Client: The target is a Pirin N-terminal domain-containing protein from Vibrionaceae.

Target sequence: MRAKQIVRVIQSHASKDGDGVNIQRVHGFNDSTFSPFLMIDELKSDNPDDYVGGFPPHPHRGIETLTYMLEGHFEHRDHMGNVGQLKSGGAQWMSAGKGVIHSEMPIMTDGGLHGFQIWINLPAKKKRLPAKYHDFQSPEINEYGSEQNVLRMISGTLKENGEWREGPLQDTGVETVVADWRAMAGELRTLTIPAHYQTNLYIYNGERLCCLNRWN

Starting nanobody, numbered sequentially along the chain: QVQLVESGGGLVQAGGSLRLSCAASGATGSLEAVTWFRQAPGKEREFVAAVIFPIDDTTYLPSVKGRFTISRDNAKNTVYLQMSSLKPEDTAVYYCGGAVEDPSNPDLYYKYWGQGTQVTVSS

Modelled complex:
């Protein structure tokens, strides 16, 4: 068993998406070290003007999206008739497959916005399957550890100290693990990751915390 | 470049029918989907129906499913929206949007839009 090593550090860049929504984007398109992940967007603002436009009806095909919200409230609507809420601590997953049209619109809240949208590619044989949607409210997302060192499992399964850690999302088109790790300075975790998984870390908070968002 | 032109709107009594047309011209081979939207005064634009190429998979807003039919005539580069059993709440400007493959990722986006055609359903 060998420790994984950091081989590259990538800076996010400011951009806009939807109807003028401010984001920080890491683009992995055409980069095999990110496969099956294509992109991660961080949405972060205390100013509603940065996100009030939301994401009006738009199409997806041949990908999946996983959206994870630390703070805020968006409403999903799609052509299949789903109406779903993405609230603080929750997640939503959508497999576009053969095609989906949906919107993600902000719901007025007192707080700011802090969340992530991840695009996950589908293999060619799955790009034409029927579209699917699921959301998960905060209590459905399993937490492991303490308030000072918590791992939130959003998608997939991994092993820690002989114990399995599982997220509510297990039906992604390709096998993925996505987790949110929040810890006080000096806290440690050791996670066992299969050697063939590519591992990426996104650091979203502070000089004192190492946040571990894993996807492969 | 693709141009989209909607036609076939008009005034119709509740329970009536209309057929909208979205005629595409130009580099139409780049289109991966055509979608009808509608927008009533003071409301946000709403998805109505889509056809996704090349196998012409169709999808519908639930409230119009069974009343509206989207279809494509590839020889005429035209997508139709056949509307039946029309209701006053179907009153809106109807737009077609043309989706193409994004040059930087394996996804779609609406690059082309028509000018819209008014549909008015009287009670």
């Amino acid at each position: 068993m060998r420790a994984k090593q950091i081989v590259r550090v990538i800076q996010s860049h400011a951009s806009k998406d939807g109807d003028g929504v401010n984001i920080q984007r890491v683009h992995g398109f055409n980069d095999s070290t990110f496969s099956p992940f294509l992109m991660i967007d961080e949405l972060k603002s205390d100013n509603p003007d940065d996100y009030v436009g939301g994401f009006p009806p738009h199409p997806h095909r041949g990908i999946e999206t996983l959206t994870y919200m630390l703070e805020g409230h968006f409403e999903h609507r799609d052509h299949m008739g789903n109406v779903g809420q993405l609230k603080s601590g929750g997640a939503q997953w959508m497999s576009a497959g053969k095609g989906v049209i949906h919107s993600e619109m902000p719901i007025m809240t007192d707080g700011g916005l802090h969340g992530f949208q991840i695009w996950i590619n589908l293999p060619a044989k799955k790009k034409r399957l029927p579209a699917k949607y699921h959301d998960f409210q905060s209590p459905e997302i399993n937490e492991y550890g303490s308030e000072q060192n918590v791992l939130r499992m959003i998608s997939g399964t991994l092993k820690e100290n002989g114990e399995w850690r599982e997220g509510p999302l297990q039906d992604t088109g390709v096998e993925t693990v996505v987790a949110d790790w929040r810890a006080m300075a000096g806290e440690l975790r050791t996670l066992t990751i299969p050697a063939h998984y590519q591992t990426n870390l996104y650091i979203y908070n502070g000089e004192r915390l190492c946040c571990l968002n894993r996807w492969n | 470049q693709v141009q989209l032109v909607e036609s076939g709107g008009g005034l119709v009594q509740a329970g009536g029918s209309l057929r909208l047309s979205c005629a595409a011209s130009g580099a139409t081979g780049s289109l991966e989907a055509v979608t009808w939207f509608r927008q009533a005064p003071g409301k946000e634009r709403e998805f109505v129906a889509a056809v996704i190429f090349p196998i012409d998979d169709t999808t519908y807003l639930p409230s119009v499913k069974g009343r509206f039919t989207i279809s494509r005539d590839n020889a005429k580069n035209t997508v139709y929206l056949q509307m039946s059993s029309l209701k006053p709440e179907d009153t809106a400007v109807y737009y077609c949007g043309g989706a193409v493959e994004d040059p930087s990722n394996p996804d779609l986006y609406y690059k082309y839009w028509g000018q819209g055609t008014q549909v008015t359903v009287s009670s």

Consultant: All structures and binding outcomes here are computed predictions, not measurements.

Client: What does p.Asn105Arg do in the binder's CDR3?

Consultant: This variant is predicted to bind better and becomes the baseline. Like asparagine, arginine lies against target Phe29 and Trp119, but it adds a salt bridge to target Asp17. That pairing probably outweighs repulsion from the target's nearby Arg25.

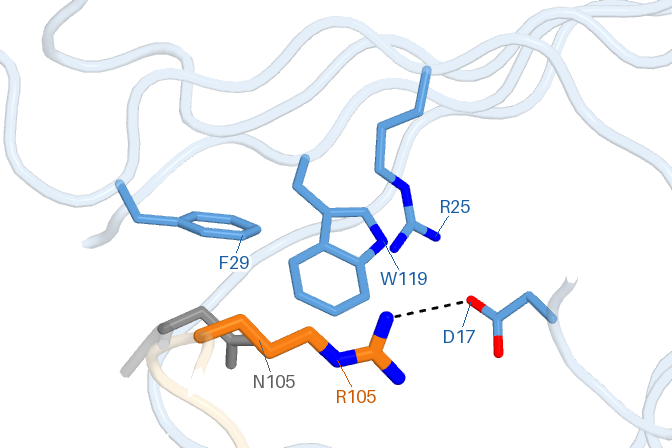
The p.Asn105Arg edit, with the old side chain gray, the new one orange, and target Asp17, Arg25, Phe29 and Trp119 blue. The close-ups each come from a single predicted structure, whose polar contacts are dashed; only those that persist from model to model count as bonds in the text.

Client: And p.Leu108Asp, in the same loop?

Consultant: Predicted binding is far weaker. Leucine rests against target Pro59 and Arg61, whereas the aspartate variant has no reliable placement. Trading a nonpolar contact for a charge that is costly to bury may be responsible, even with an arginine nearby.

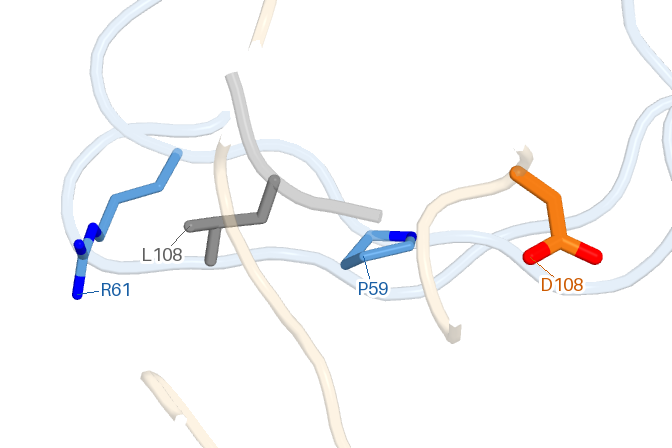
The p.Leu108Asp variant overlaid on the earlier pose, with target Pro59 and Arg61.

Client: What about its neighbour, with p.Asp107Tyr?

Consultant: It ranks far lower. Binder Asp107 hydrogen-bonds to target His60 and the backbone of target Arg61, and also touches target Trp119. With tyrosine, the complex cannot be modelled confidently, perhaps because the bulky ring cannot reproduce those bonds.

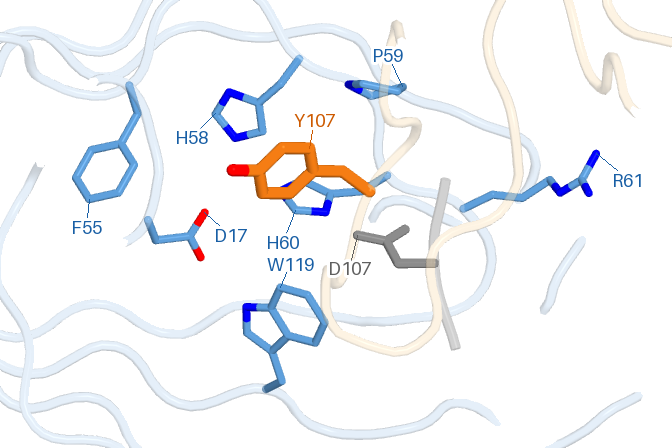
The p.Asp107Tyr variant overlaid on the earlier pose, near target His60, Arg61 and Trp119.

Client: Suppose that side chain is removed, with p.Asp107Gly?

Consultant: The edit is predicted to be severely damaging, and no dependable binding arrangement emerges. Glycine adds no bulk, so crowding alone cannot explain this position's sensitivity. Losing aspartate's hydrogen bonds is the likelier common cause.

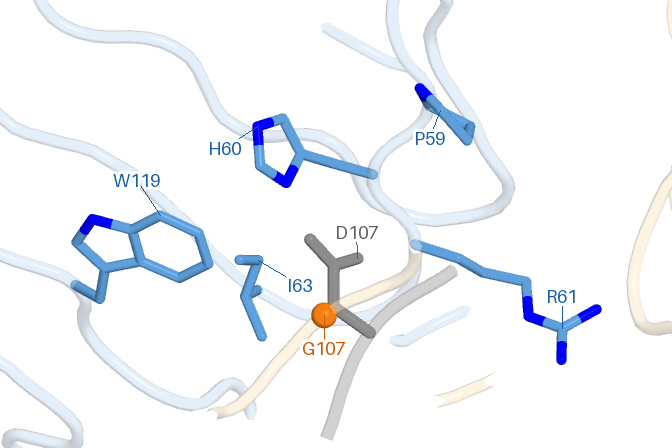
The p.Asp107Gly edit beside target His60, Arg61, Ile63 and Trp119.

Client: How does p.Asp107Phe fare?

Consultant: It is predicted to bind far worse. Its position on the target is uncertain, but phenylalanine has no side-chain group that could replace the hydrogen bonds to target His60 and Arg61.

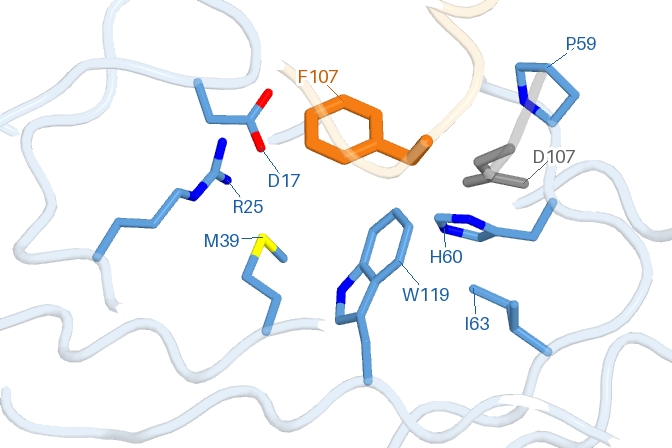
The p.Asp107Phe edit among target residues including His60, Ile63 and Trp119.

Client: In CDR1, what happens with p.Glu32Asp?

Consultant: This variant ranks far below the baseline. Binder Glu32 forms a salt bridge with target Arg61, and the edit leaves no trustworthy model of the complex. Aspartate keeps the charge but is a methylene shorter, which suggests that reach matters.

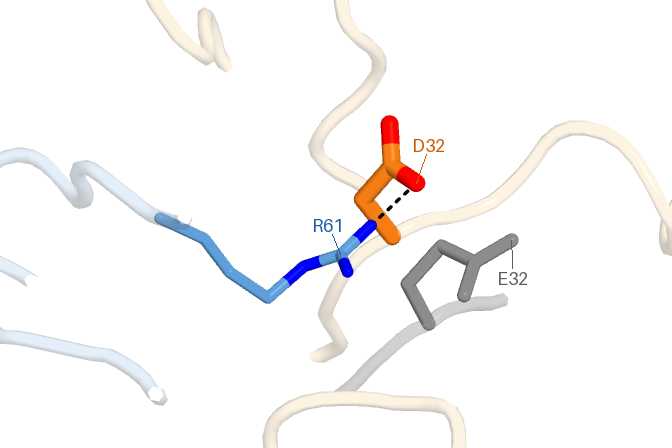
The p.Glu32Asp edit with target Arg61.

Client: Back in CDR3, what about p.Tyr110Asn?

Consultant: Predicted binding is weaker. Tyrosine spans target His58, Pro59 and Ile101, while the smaller asparagine retains only Pro59. The salt bridge from binder Arg105 to target Asp17 also disappears, so the ring may help position the loop.

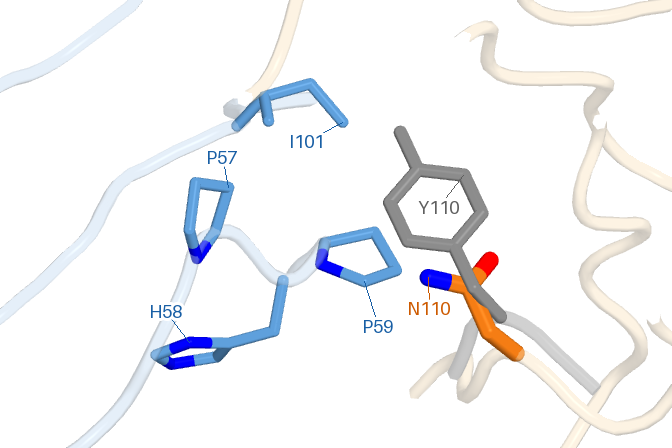
The p.Tyr110Asn edit with target Pro57, His58, Pro59 and Ile101.

Client: What does p.Arg105Trp do?

Consultant: It ranks about the same, so the baseline keeps arginine. Tryptophan gives up the bridge to target Asp17 but avoids the like charge of target Arg25, and adds target His27, Leu38 and Met39 to the Phe29 and Trp119 contacts. Elsewhere, binder Glu101 gains a salt bridge to target Arg61, while binder Asp107 loses touch with target Trp119. These changes seem to cancel.

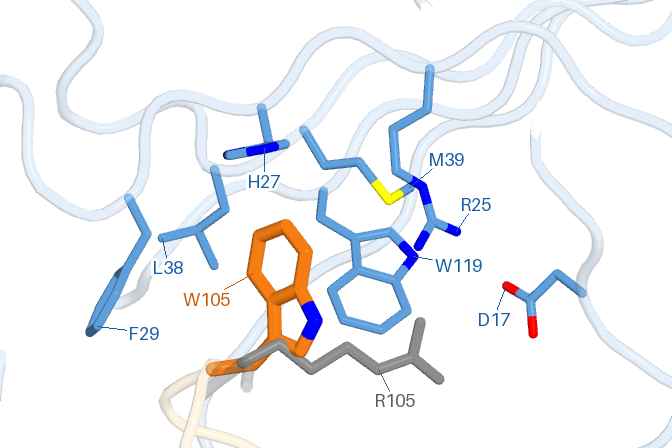
The p.Arg105Trp edit with target Asp17, Arg25, His27, Phe29, Leu38, Met39 and Trp119.

Client: And p.Asp107His?

Consultant: This variant is predicted to bind far worse and cannot be placed with confidence. Histidine can form hydrogen bonds, but presumably lacks the shape or charge that suits aspartate to target His60 and the Arg61 backbone.

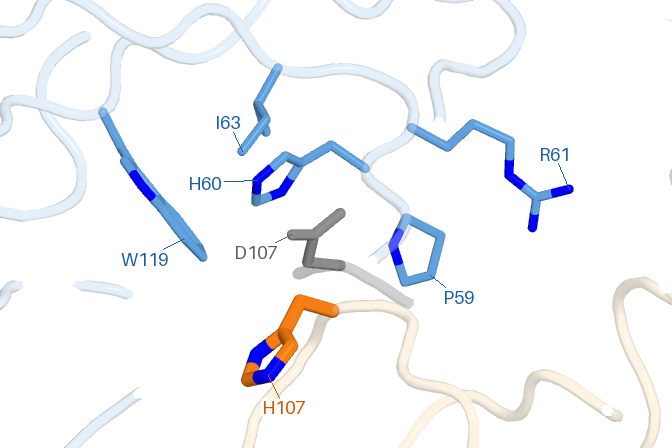
The p.Asp107His variant overlaid on the earlier pose, near target His60, Arg61 and Trp119.

Client: How about p.Ser104Arg, also in CDR3?

Consultant: It is predicted to be tolerated, with essentially no change, and is not carried forward. Serine and arginine both only graze target Phe29, so the added charge apparently finds no partner.

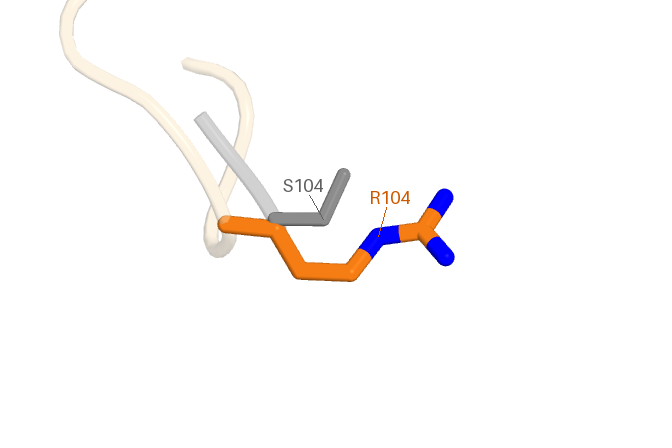
The p.Ser104Arg edit, with no target residue close enough to be drawn.

Client: Further along that loop, what about p.Tyr109Lys?

Consultant: It ranks far lower, with no convincing bound arrangement. Binder Tyr109 merely brushes target Pro59, so its target contacts do not explain the result. The ring might support the loop's own shape.

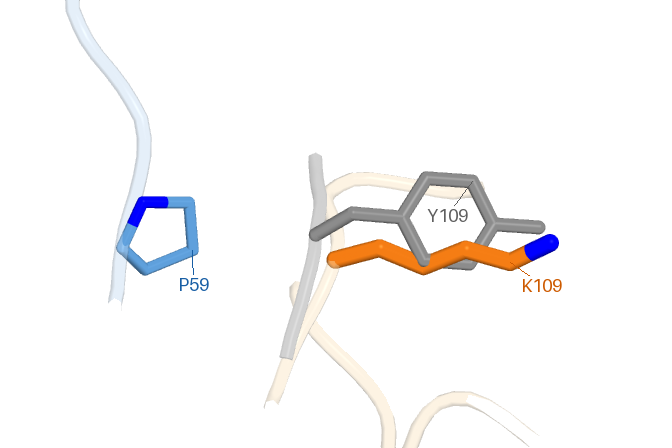
The p.Tyr109Lys edit with target Pro59.

Client: In CDR2, what does p.Ile52Trp do?

Consultant: Predicted binding is far stronger, and this variant becomes the baseline, retaining binder Arg105. Isoleucine only skims target Arg61, Lys98 and Gly99, whereas tryptophan settles against target Pro59, Gly99, Val100 and Ile101. Its broad ring probably covers a largely nonpolar patch that isoleucine cannot fill. Binder Phe53 also gains a backbone hydrogen bond to target Arg61, while binder Phe37 loses contact with target Pro57.

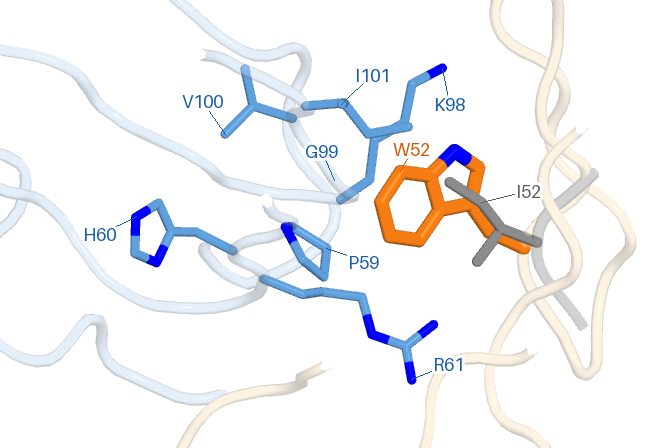
The p.Ile52Trp edit near target Pro59, Arg61, Lys98, Gly99, Val100 and Ile101.

Client: How does p.Asp107Tyr fare on this baseline?

Consultant: It is predicted to bind worse. Tyrosine still meets target Trp119, but loses the target Ile63 contact and the hydrogen bonds to target His60 and Arg61. Binder Arg105 also parts from target Trp119. New contacts from binder Phe37, Trp52 and Pro62 to target Pro57, Arg61 and Met80, respectively, apparently cannot compensate.

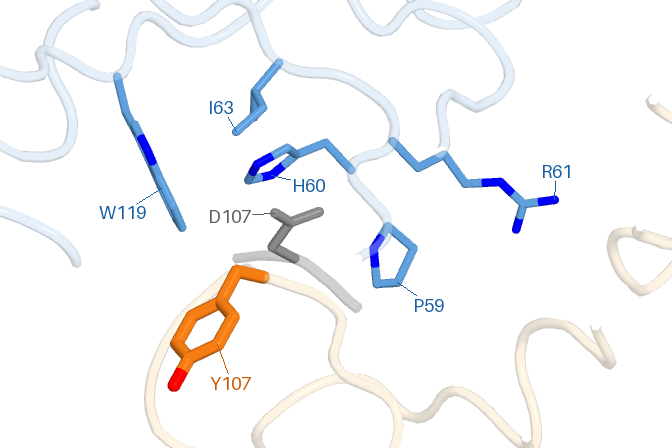
The p.Asp107Tyr edit with target Pro59, His60, Arg61, Ile63 and Trp119.

Client: And p.Leu108Asp, now that binder Trp52 is present?

Consultant: Again the variant ranks far lower. Leucine's fit against target Pro59 and Arg61 gives way to an uncertain complex, suggesting that the tryptophan cannot make up for this nonpolar contact.

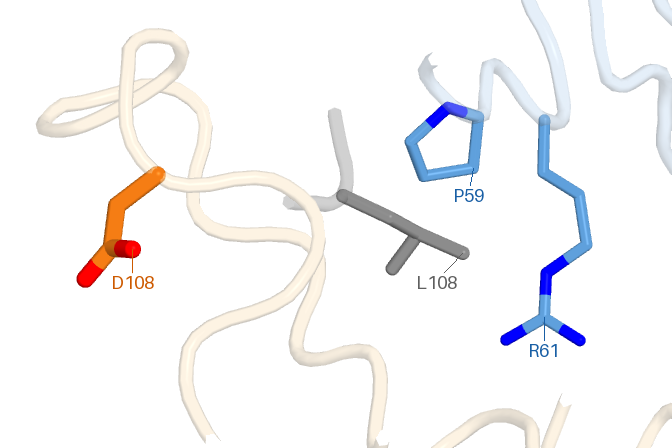
The p.Leu108Asp variant superposed on the earlier pose, beside target Pro59 and Arg61.

Client: What about p.Phe53Arg in CDR2?

Consultant: The edit is predicted to be damaging. Both residues make the backbone hydrogen bond to target Arg61, so the contacts do not account for the decline. Repulsion between the arginines is one possibility.

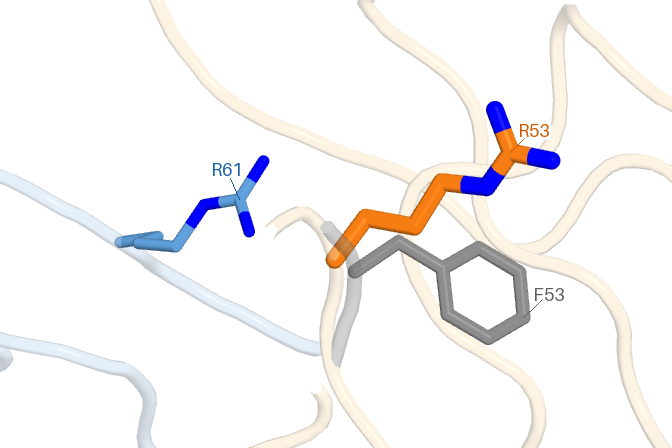
The p.Phe53Arg edit with target Arg61.

Client: What happens with p.Asp107Leu in CDR3?

Consultant: It ranks lower, leaving the baseline unchanged. Leucine keeps the contacts with target Ile63 and Trp119 but lacks the hydrogen bonds to target His60 and Arg61. Binder Trp52 gains contact with target Arg61, and binder Pro106 loses target Leu38. Filling this space without the polar bonds appears insufficient.

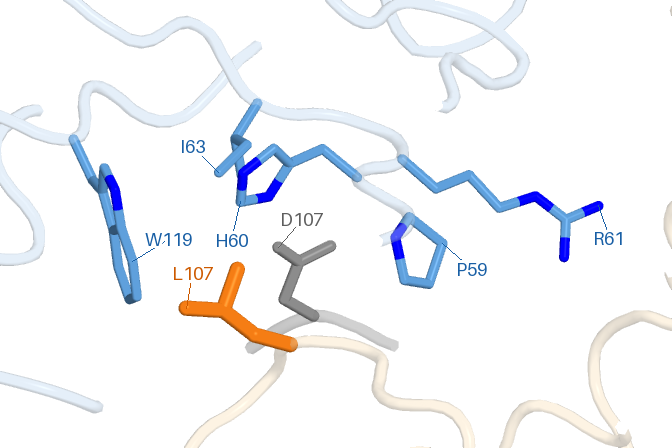
The p.Asp107Leu edit with target Pro59, His60, Arg61, Ile63 and Trp119.

Client: Which design ranks highest overall?

Consultant: The one carrying p.Asn105Arg and p.Ile52Trp. It is predicted to bind far better than the start, with moderate confidence in its modelled interface.

Its sequence is: QVQLVESGGGLVQAGGSLRLSCAASGATGSLEAVTWFRQAPGKEREFVAAVWFPIDDTTYLPSVKGRFTISRDNAKNTVYLQMSSLKPEDTAVYYCGGAVEDPSRPDLYYKYWGQGTQVTVSS

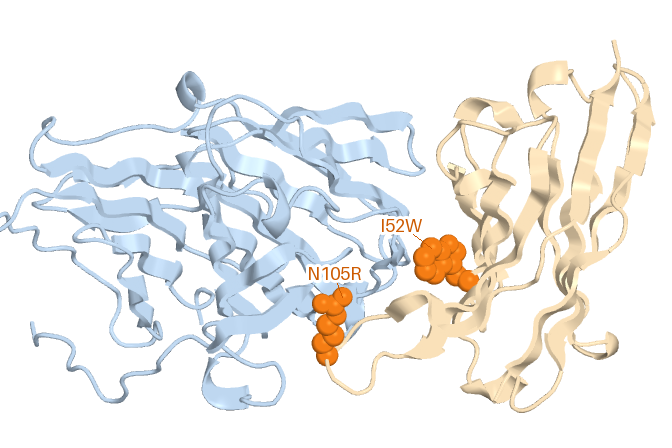
The final complex, with the target pale blue, the binder pale orange, and the side chains changed from the start as orange spheres.

Client: What does this target want from a binder?

Consultant: The predictions favor a large aromatic side chain at binder position 52, covering target Pro59 and Gly99 to Ile101. At binder position 105, arginine pairing with target Asp17 and tryptophan making broader contact do about equally well. Around target His58 to Arg61, they favor keeping the binder's Asp107 for hydrogen bonds, Glu32 for a salt bridge, and Leu108 and Tyr110 for nonpolar contact.

They argue against replacing binder Asp107, where every substitute tried ranks lower. Other binder changes to avoid are shortening Glu32, shrinking Tyr110 to asparagine, making Leu108 acidic, and putting a positive charge in place of Phe53 or Tyr109, even though those rings show little direct contact with the target.